# A nanobody against a Microgenomates carrier domain

The surface this nanobody covers is mostly helical, with one stretch of loop, and mixes hydrophobic side chains with charged ones. It belongs to a carrier domain-containing protein from the Microgenomates group. Every structure and binding outcome here is computed, and none is measured.

Target sequence: MDQTAQSIYKRIAEIVSEVTGSELSDVTPSADLHEDLGMSEIEIAMLVSHIEDEFEILLPKREVKRMMNVFEPVRVANLVELVLEEV

Starting nanobody: QVQLVETGGGLVQAGGSLRLSCAASGNTISNYFMGWYRQAPGKQRELVAAISSSGETKYADSVQGRFTISRDNAKNAVYLQMNSLTPEDTAVYFCNALNIDDDNSDTIERYWGQGTQVTVSS

The predicted pose of the binder on its target:
């Protein structure tokens, strides 16, 4: 992961930890938002709001809906890549 | 286009209570995820409380049991009741609204208020 991606990952991991109450060490790049981190719809909404404000970006609606679908695997690394594409 | 205006901030002594209000205009917020965030000087903005359109709530660990978020869709408003305040609660408090409906946009609707100052003295 390059320096820009690593910087985004570190910040996203802090936000996810804050939103979920998870230990920062549990928010790994391979962690699944649903299966591993147990994020609910409201937690994902809060995460999206924070990310868009912090990074001054607009996440595509289809990707936000994918994050909210409990049957769709979404890893922290996928979110980092999504943010990278929008910055 | 939604505008959010926070009111109810001010100076209060430790142990006291305040009730913040967030009035929305420009559109009905009944289908929105609503939240309160706060930011102390030199710190990053942090989540305080959130409420879904169905009324499910989530609180930061630091405010659980002391703060209550609620919504009144008839008044197009969201509230934060803050009890047992401590100096650590001192911050600017921001209202937030998020709508992810299948509407006219490829992006989600997201709005922030201008903030209201809460100062808790010891």
């Amino acid at each position: 992961m390059d320096q820009t991606a690593q910087s985004i990952y570190k910040r996203i991991a802090e936000i996810v930890s804050e939103v979920t109450g998870s230990e920062l060490s549990d928010v790994t790049p391979s962690a699944d938002l649903h299966e591993d981190l147990g994020m609910s719809e409201i937690e994902i909404a809060m995460l999206v709001s924070h990310i868009e404000d912090e990074f001054e970006i607009l996440l595509p609606k289809r990707e936000v809906k994918r994050m909210m679908n409990v049957f769709e695997p979404v890893r922290v690394a996928n979110l980092v890549e999504l943010v990278l594409e929008e910055v | 286009q939604v505008q959010l205006v926070e009111t109810g901030g001010g100076l209060v002594q430790a142990g006291g209570s305040l009730r913040l209000s967030c009035a929305a205009s420009g559109n009905t917020i009944s289908n929105y995820f609503m939240g309160w965030y706060r930011q102390a000087p030199g710190k990053q903005r942090e989540l305080v409380a959130a409420i879904s359109s169905s009324g499910e709530t989530k609180y930061a660990d630091s405010v659980q049991g002391r703060f209550t978020i609620s919504r009144d869709n008839a008044k197009n408003a969201v509230y934060l009741q803050m009890n047992s305040l401590t100096p650590e609660d001192t911050a600017v408090y921001f209202c937030n609204a998020l709508n992810i409906d299948d509407d006219n946009s490829d992006t989600i609707e997201r709005y922030w208020g201008q903030g209201t100052q809460v100062t808790v003295s010891s």

Residues are numbered sequentially along each chain, without an antibody numbering scheme. All edits are in the binder, and each design is compared with the running best, initially the starting nanobody.

## S52->Y/R110->D

How does S52->Y/R110->D change predicted binding? It erodes it severely, and the design is dropped.

In the starting design, CDR3 residue R110 lies against target S49 and forms salt bridges with target E52 and D53, while S52 in CDR2 only grazes target I42. The variant cannot be placed reliably. Aspartate facing acidic residues plausibly causes repulsion, though the bulky tyrosine may share the blame.

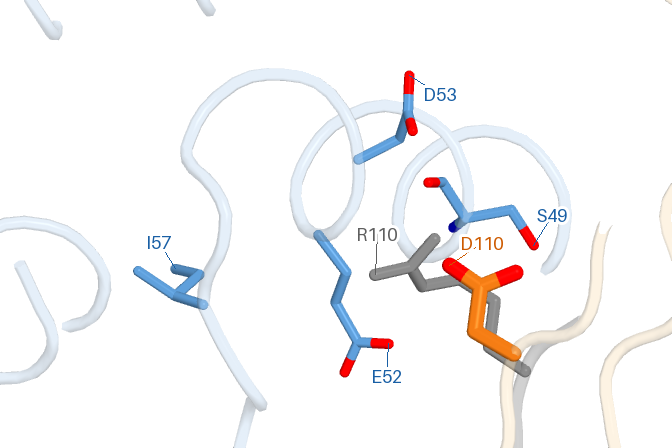
R110->D beside target S49, E52, D53 and I57, overlaid on the earlier pose, with the old side chain gray, the new one orange and target residues blue. Dashes in these pictures mark polar contacts in a single prediction; the text goes by what most predictions agree on, which may be fewer bonds.

## F33->L/I100->V

How does F33->L/I100->V look for binding? Poor: predicted binding deteriorates, so neither edit stays.

F33 in CDR1 covers target E41, I42, A45 and M68, and I100 in CDR3 also touches M68. Both replacements are smaller and may leave this patch underfilled, but the new pose is too uncertain to confirm that.

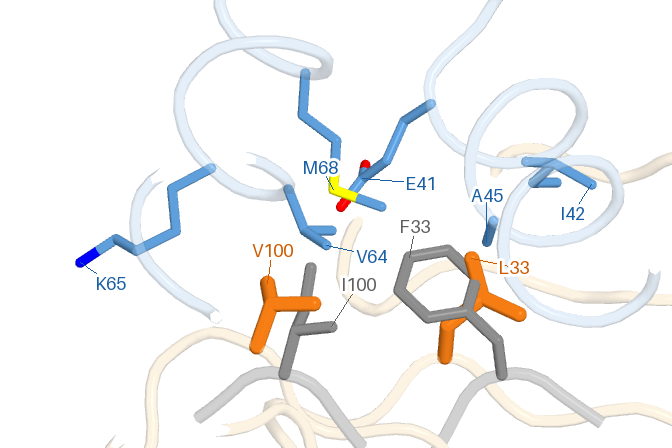
F33->L/I100->V with target E41, I42, A45, V64, K65 and M68.

## I100->Y

Is I100->Y likely to harm binding? No, it is predicted to be neutral, and isoleucine remains.

Tyrosine keeps the contact with target M68, reaches V64 and K65, and hydrogen-bonds to E41. Binder D101 gains a salt bridge with target K65, but binder F33 loses M68 and binder T107 loses L58. The gains and losses seem to cancel.

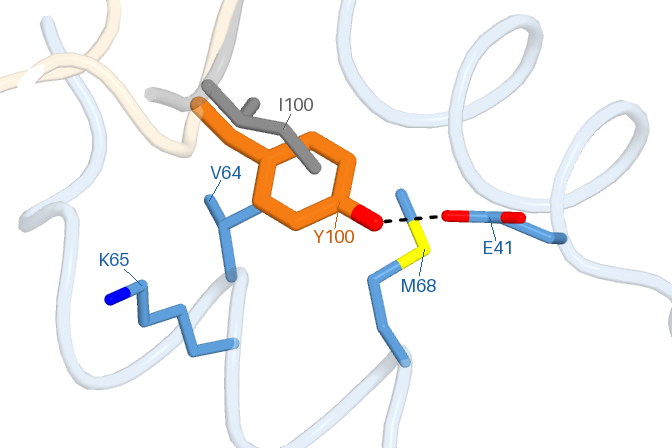
I100->Y with target E41, V64, K65 and M68.

## F33->H/D102->W

Is it true that F33->H/D102->W and the running best bind about equally? No, the variant is predicted to bind worse and is set aside.

Histidine puts a more polar ring where F33 meets target I42, A45 and M68. Tryptophan adds bulk at CDR3 position 102, which only brushes target K61. No dependable pose emerges, and either edit could be responsible.

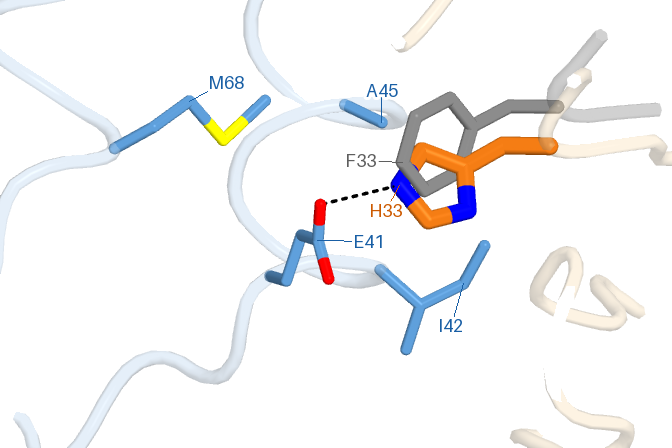
F33->H with target E41, I42, A45 and M68.

## I108->V

What does I108->V do to predicted binding? It leaves it about as it is, and the edit is not adopted.

I108 in CDR3 rests against target K61 and V64. The shorter valine keeps only V64, while binder L98 picks up target V48, which may compensate.

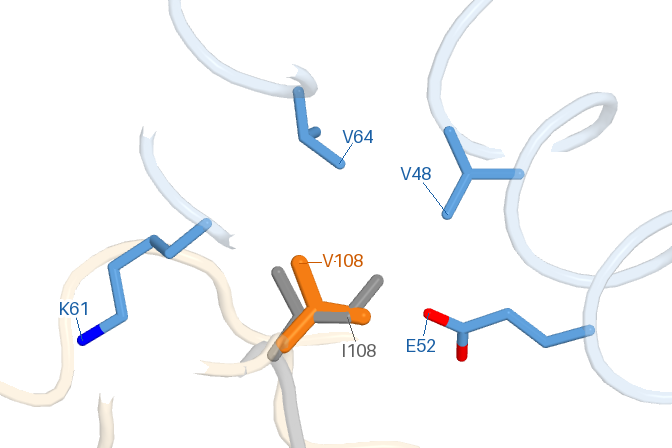
I108->V with target V48, E52, K61 and V64.

## S105->T

How does S105->T look for binding? Unremarkable, with predicted binding essentially unchanged, so serine stays.

This CDR3 residue hydrogen-bonds to target K61 through its backbone. Threonine preserves that bond and adds another to K61. The addition brings no evident benefit, perhaps because surface hydrogen bonds compete with water.

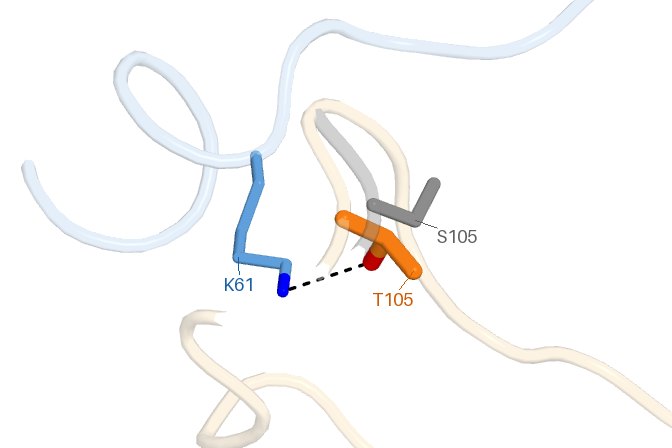
S105->T with target K61.

## E56->L/T57->S/D101->E

Is E56->L/T57->S/D101->E likely to be harmful? Yes, binding is predicted to weaken, and the edits are discarded.

E56 and T57 in CDR2 barely reach target I42, and D101 in CDR3 has no stable partner in the starting design. The variant's placement is uncertain, and these sparse contacts do not explain the loss.

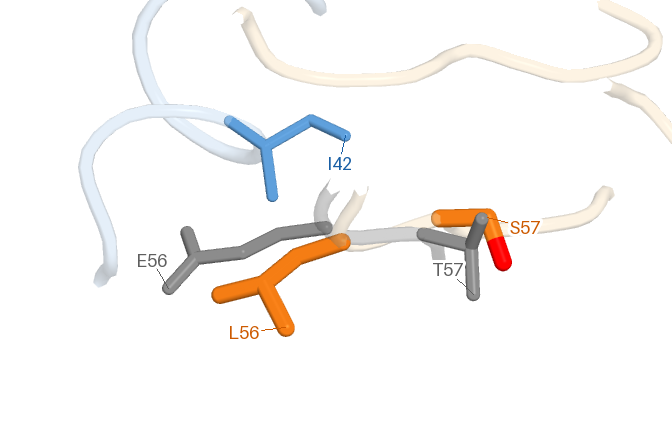
E56->L/T57->S with target I42.

## N96->E/I100->A/R110->D

True or false: does N96->E/I100->A/R110->D bind about as well as the running best? False: it is predicted to bind worse, and the starting design stands.

In CDR3, N96 hydrogen-bonds to target S49, I100 touches M68, and R110 pairs with E52 and D53. The edits shrink a hydrophobic side chain and bring extra negative charge toward an acidic helix. Either could hurt, but without a trustworthy pose the cause remains open.

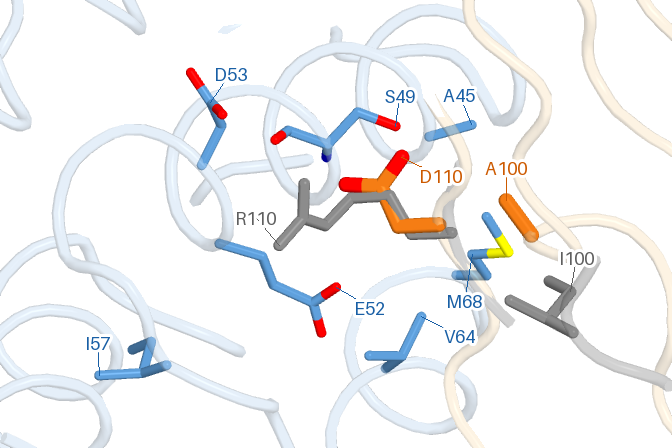
R110->D and I100->A, overlaid on the earlier pose, with target A45, S49, E52, D53, I57, V64 and M68.

## K58->I/D103->R

How does K58->I/D103->R change predicted binding? It boosts it, and this design becomes the running best.

K58 in CDR2 lies against target I42, E43 and M46 and forms a salt bridge with E43. Isoleucine keeps the I42 and E43 contacts without the bridge, and may suit the hydrophobic I42 better. CDR3 position 103 only skims target K61 before and after, although arginine makes the binder less negative toward an acidic target. Elsewhere, binder L98 gains target S49 and binder F33 loses M68. Neither edit can be credited alone.

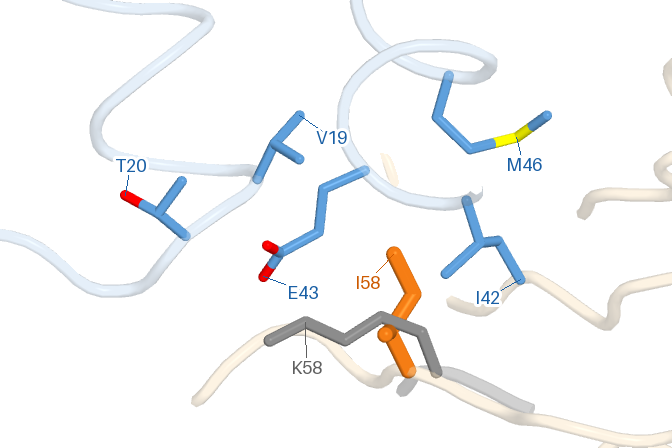
K58->I with target V19, T20, I42, E43 and M46.

## L98->I

How does L98->I look for binding? Promising: predicted binding improves, and the edit is carried forward.

This CDR3 side chain shifts from target A45 and S49 to M46 and S49. Binder S52 settles against target I42, while framework W112 loses its hydrogen bond to target D53. Leucine and isoleucine are the same size, so the gain probably comes from shape, with the earlier branch fitting this helix better.

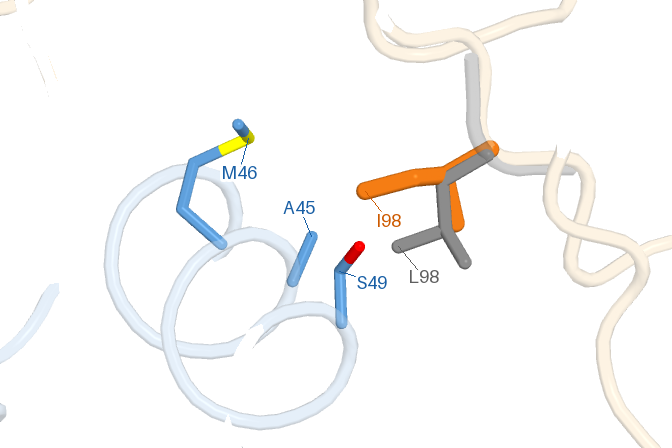
L98->I with target A45, M46 and S49.

## I108->V

Is I108->V likely to harm binding in this background? Yes, it is predicted to be harmful here, and is not kept.

I108 now touches target V48, E52 and V64, and valine retains only V64. Binder I98 gains target A45, but binder S52 loses I42, and the salt bridge now linking binder D101 to target K65 breaks. The same edit was neutral earlier, so its effect appears to depend on its surroundings.

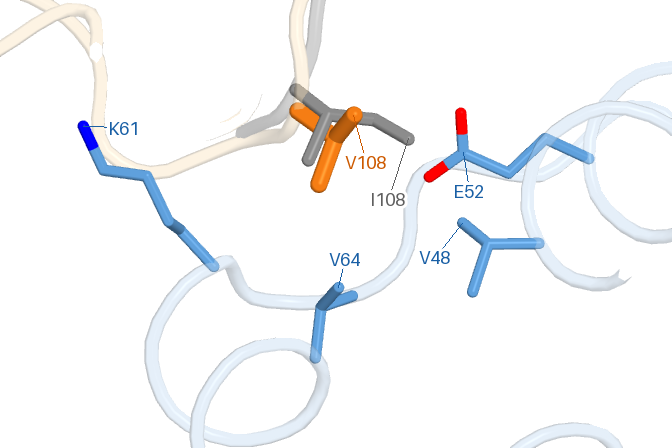
I108->V with target V48, E52, K61 and V64.

## I58->V/I108->F

Do I58->V/I108->F and the running best bind about equally? No, the variant is predicted to bind far worse and is rejected.

Valine at binder position 58 keeps target E43 but loses I42. Phenylalanine at 108 leaves target V48 and E52 and lies against K61, V64 and M68. The ring may be too large for the space isoleucine fills, and the lost I42 contact may add to the cost.

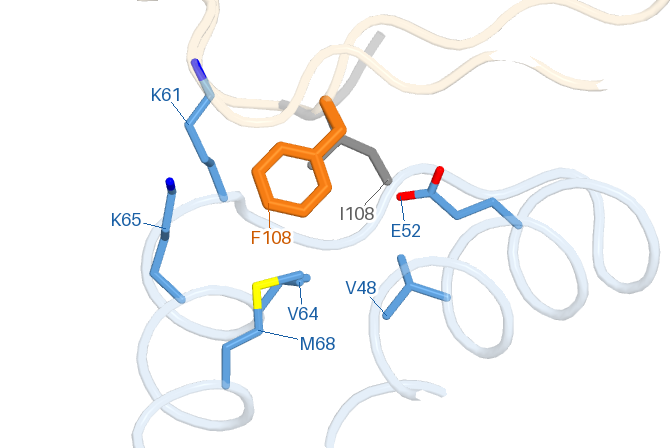
I108->F with target V48, E52, K61, V64, K65 and M68.

## I100->N/T107->V

What does I100->N/T107->V do to predicted binding? It erodes it sharply, leaving the running best in place.

Both CDR3 positions keep their partners, target M68 for 100 and L58 for 107. Binder D101 loses its salt bridge with target K65, and framework Q44 trades its hydrogen bond to target R11 for simple contact. Binder I98 and R110 make small gains. A polar amide is plausibly a poor match for methionine, though this design does not isolate it.

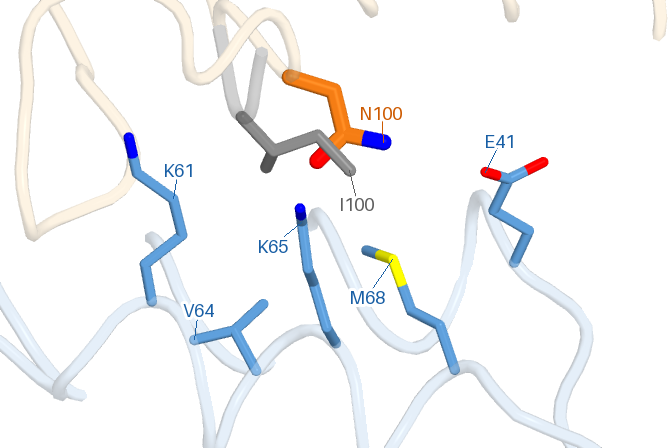
I100->N with target E41, K61, V64, K65 and M68.

## T107->V/I108->V/R110->S

How does T107->V/I108->V/R110->S look for binding? Very promising: predicted binding improves greatly, making this the running best.

Binder V107 extends from target L58 to L59. V108 gives up target V48 and E52, touches K61 and V64, and forms a backbone-to-backbone hydrogen bond with L59. S110 lacks arginine's salt bridge but stays against target S49 and hydrogen-bonds to E52 through both backbone and side chain. Binder I98 exchanges target M46 for A45 and V48, and I100 gains V64.

Smaller side chains may let CDR3 lie closer to the target loop. Since I108->V alone is predicted to hurt in the same background, the benefit must involve the other edits.

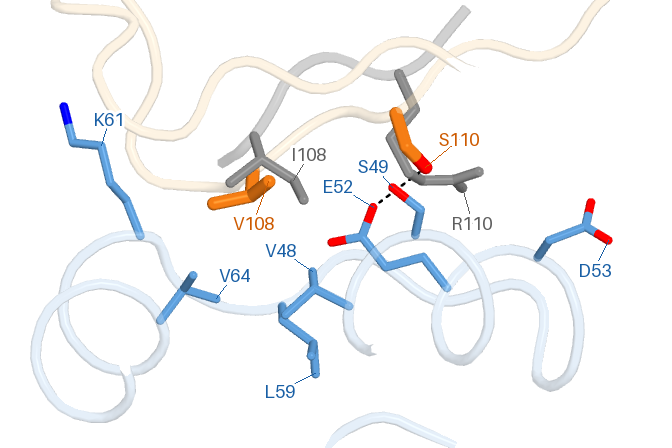
I108->V and R110->S with target V48, S49, E52, D53, L59, K61 and V64.

## S110->V

Is S110->V likely to be harmful? Yes, predicted binding falls, so serine is retained.

Valine still touches target S49, but both hydrogen bonds to E52 disappear. Binder V108 gains target V48 while binder I100 loses V64. This single edit suggests that serine's hydroxyl matters, and that a small side chain alone is not enough.

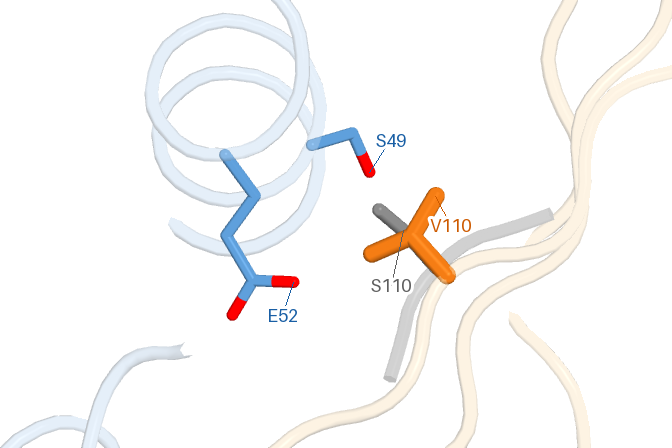
S110->V with target S49 and E52.

## I100->L/D101->T

True or false: does I100->L/D101->T bind about as well as the running best? False: it is predicted to bind worse and goes no further.

Leucine touches target V64 and M68 just as isoleucine does, but threonine cannot keep D101's salt bridge with target K65. Binder S110 also loses its backbone bond to target E52, although V108 gains V48 and E52. The missing charge pair is a plausible cause, but leucine's shape may contribute.

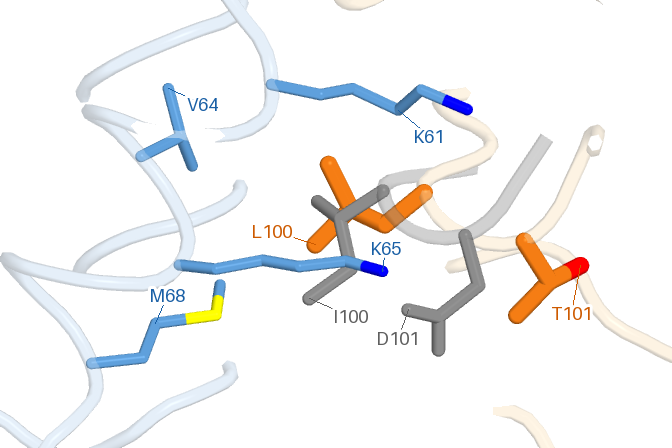
I100->L/D101->T with target K61, V64, K65 and M68.

## I58->V/R103->Q/V108->P

How does I58->V/R103->Q/V108->P change predicted binding? It erodes it heavily, and none of the edits is kept.

Proline still touches target K61 and V64, but it has no backbone NH to donate, and the hydrogen bond with L59 vanishes. Binder V107 loses L59 too, and S110 loses its backbone bond to E52, although F33 regains M68. Binder V58 keeps target I42 but not E43, and position 103 stays marginal. Disrupted loop pairing is the likeliest explanation, though the other edits may contribute.

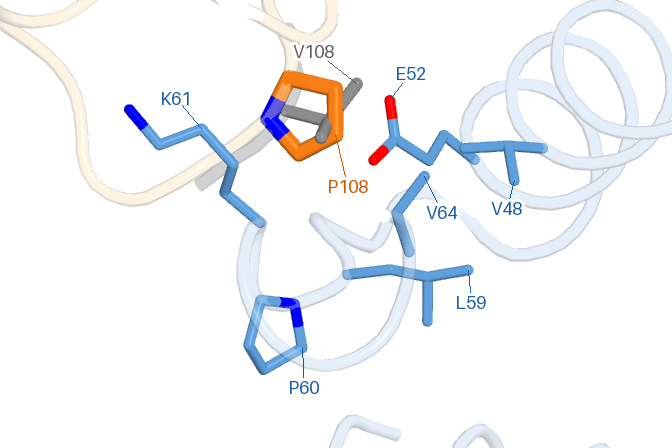
V108->P with target V48, E52, L59, P60, K61 and V64.

## T57->Y/V108->Q

How does T57->Y/V108->Q look for binding? Very poor: predicted binding drops steeply, and the running best is unchanged.

Binder position 57 only grazes target I42 with either side chain. Glutamine at 108 loses the L59 backbone bond and the K61 and V64 contacts, merely brushing L58. Binder V107 also leaves L59, while F33 regains M68. A long polar side chain probably cannot sit where valine does, though tyrosine's share is untested.

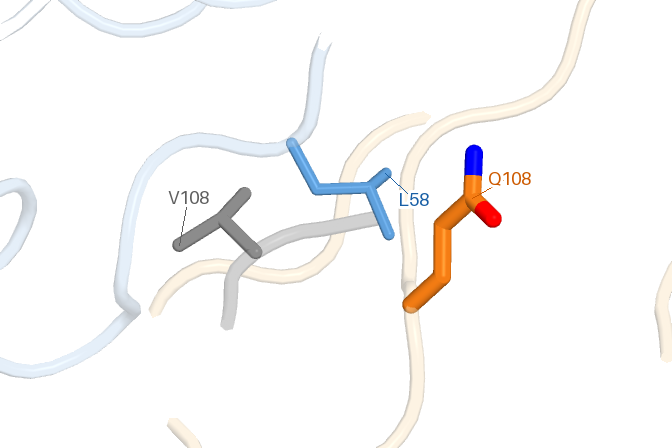
V108->Q with target L58, the old binder overlaid on the new pose.

## The design with K58->I/L98->I/D103->R/T107->V/I108->V/R110->S

The best design overall carries these edits. It is predicted to bind far better than the starting nanobody, with a confidently modelled interface.

Final nanobody: QVQLVETGGGLVQAGGSLRLSCAASGNTISNYFMGWYRQAPGKQRELVAAISSSGETIYADSVQGRFTISRDNAKNAVYLQMNSLTPEDTAVYFCNAINIDDRNSDVVESYWGQGTQVTVSS

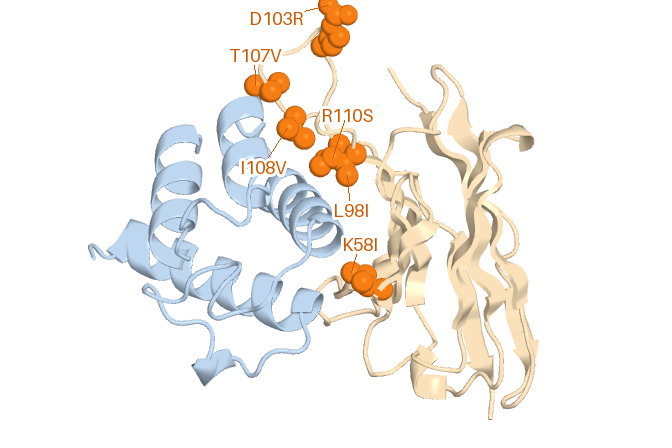
The final complex, with the target pale blue, the binder pale orange and the side chains that differ from the start as orange spheres.

## What this target wants from a binder

The predictions favor hydrophobic cover over the target's helices. Binder F33 and I58 flank target I42, I98 sits against A45 and V48, and I100 meets V64 and M68, where tyrosine is tolerated in the starting background. Framework Y37 and L47, unedited throughout, cover target M46.

Along the target loop from L58 to K61, they favor a close-lying CDR3, with compact valines at 107 and 108 together with serine at 110. That arrangement allows backbone pairing of binder V108 with target L59, alongside that of binder D106 with K61. Polar partners complete the interface: binder S110 with target E52, N96 with S49, D101 with K65, and framework R45 with D53.

The predictions disfavor valine at binder position 110. With less certainty, because these edits come in combinations, they also disfavor aspartate at 110, leucine or histidine at 33, valine at 58, small or amide side chains at 100, loss of the acid at 101, and proline, glutamine or phenylalanine at 108.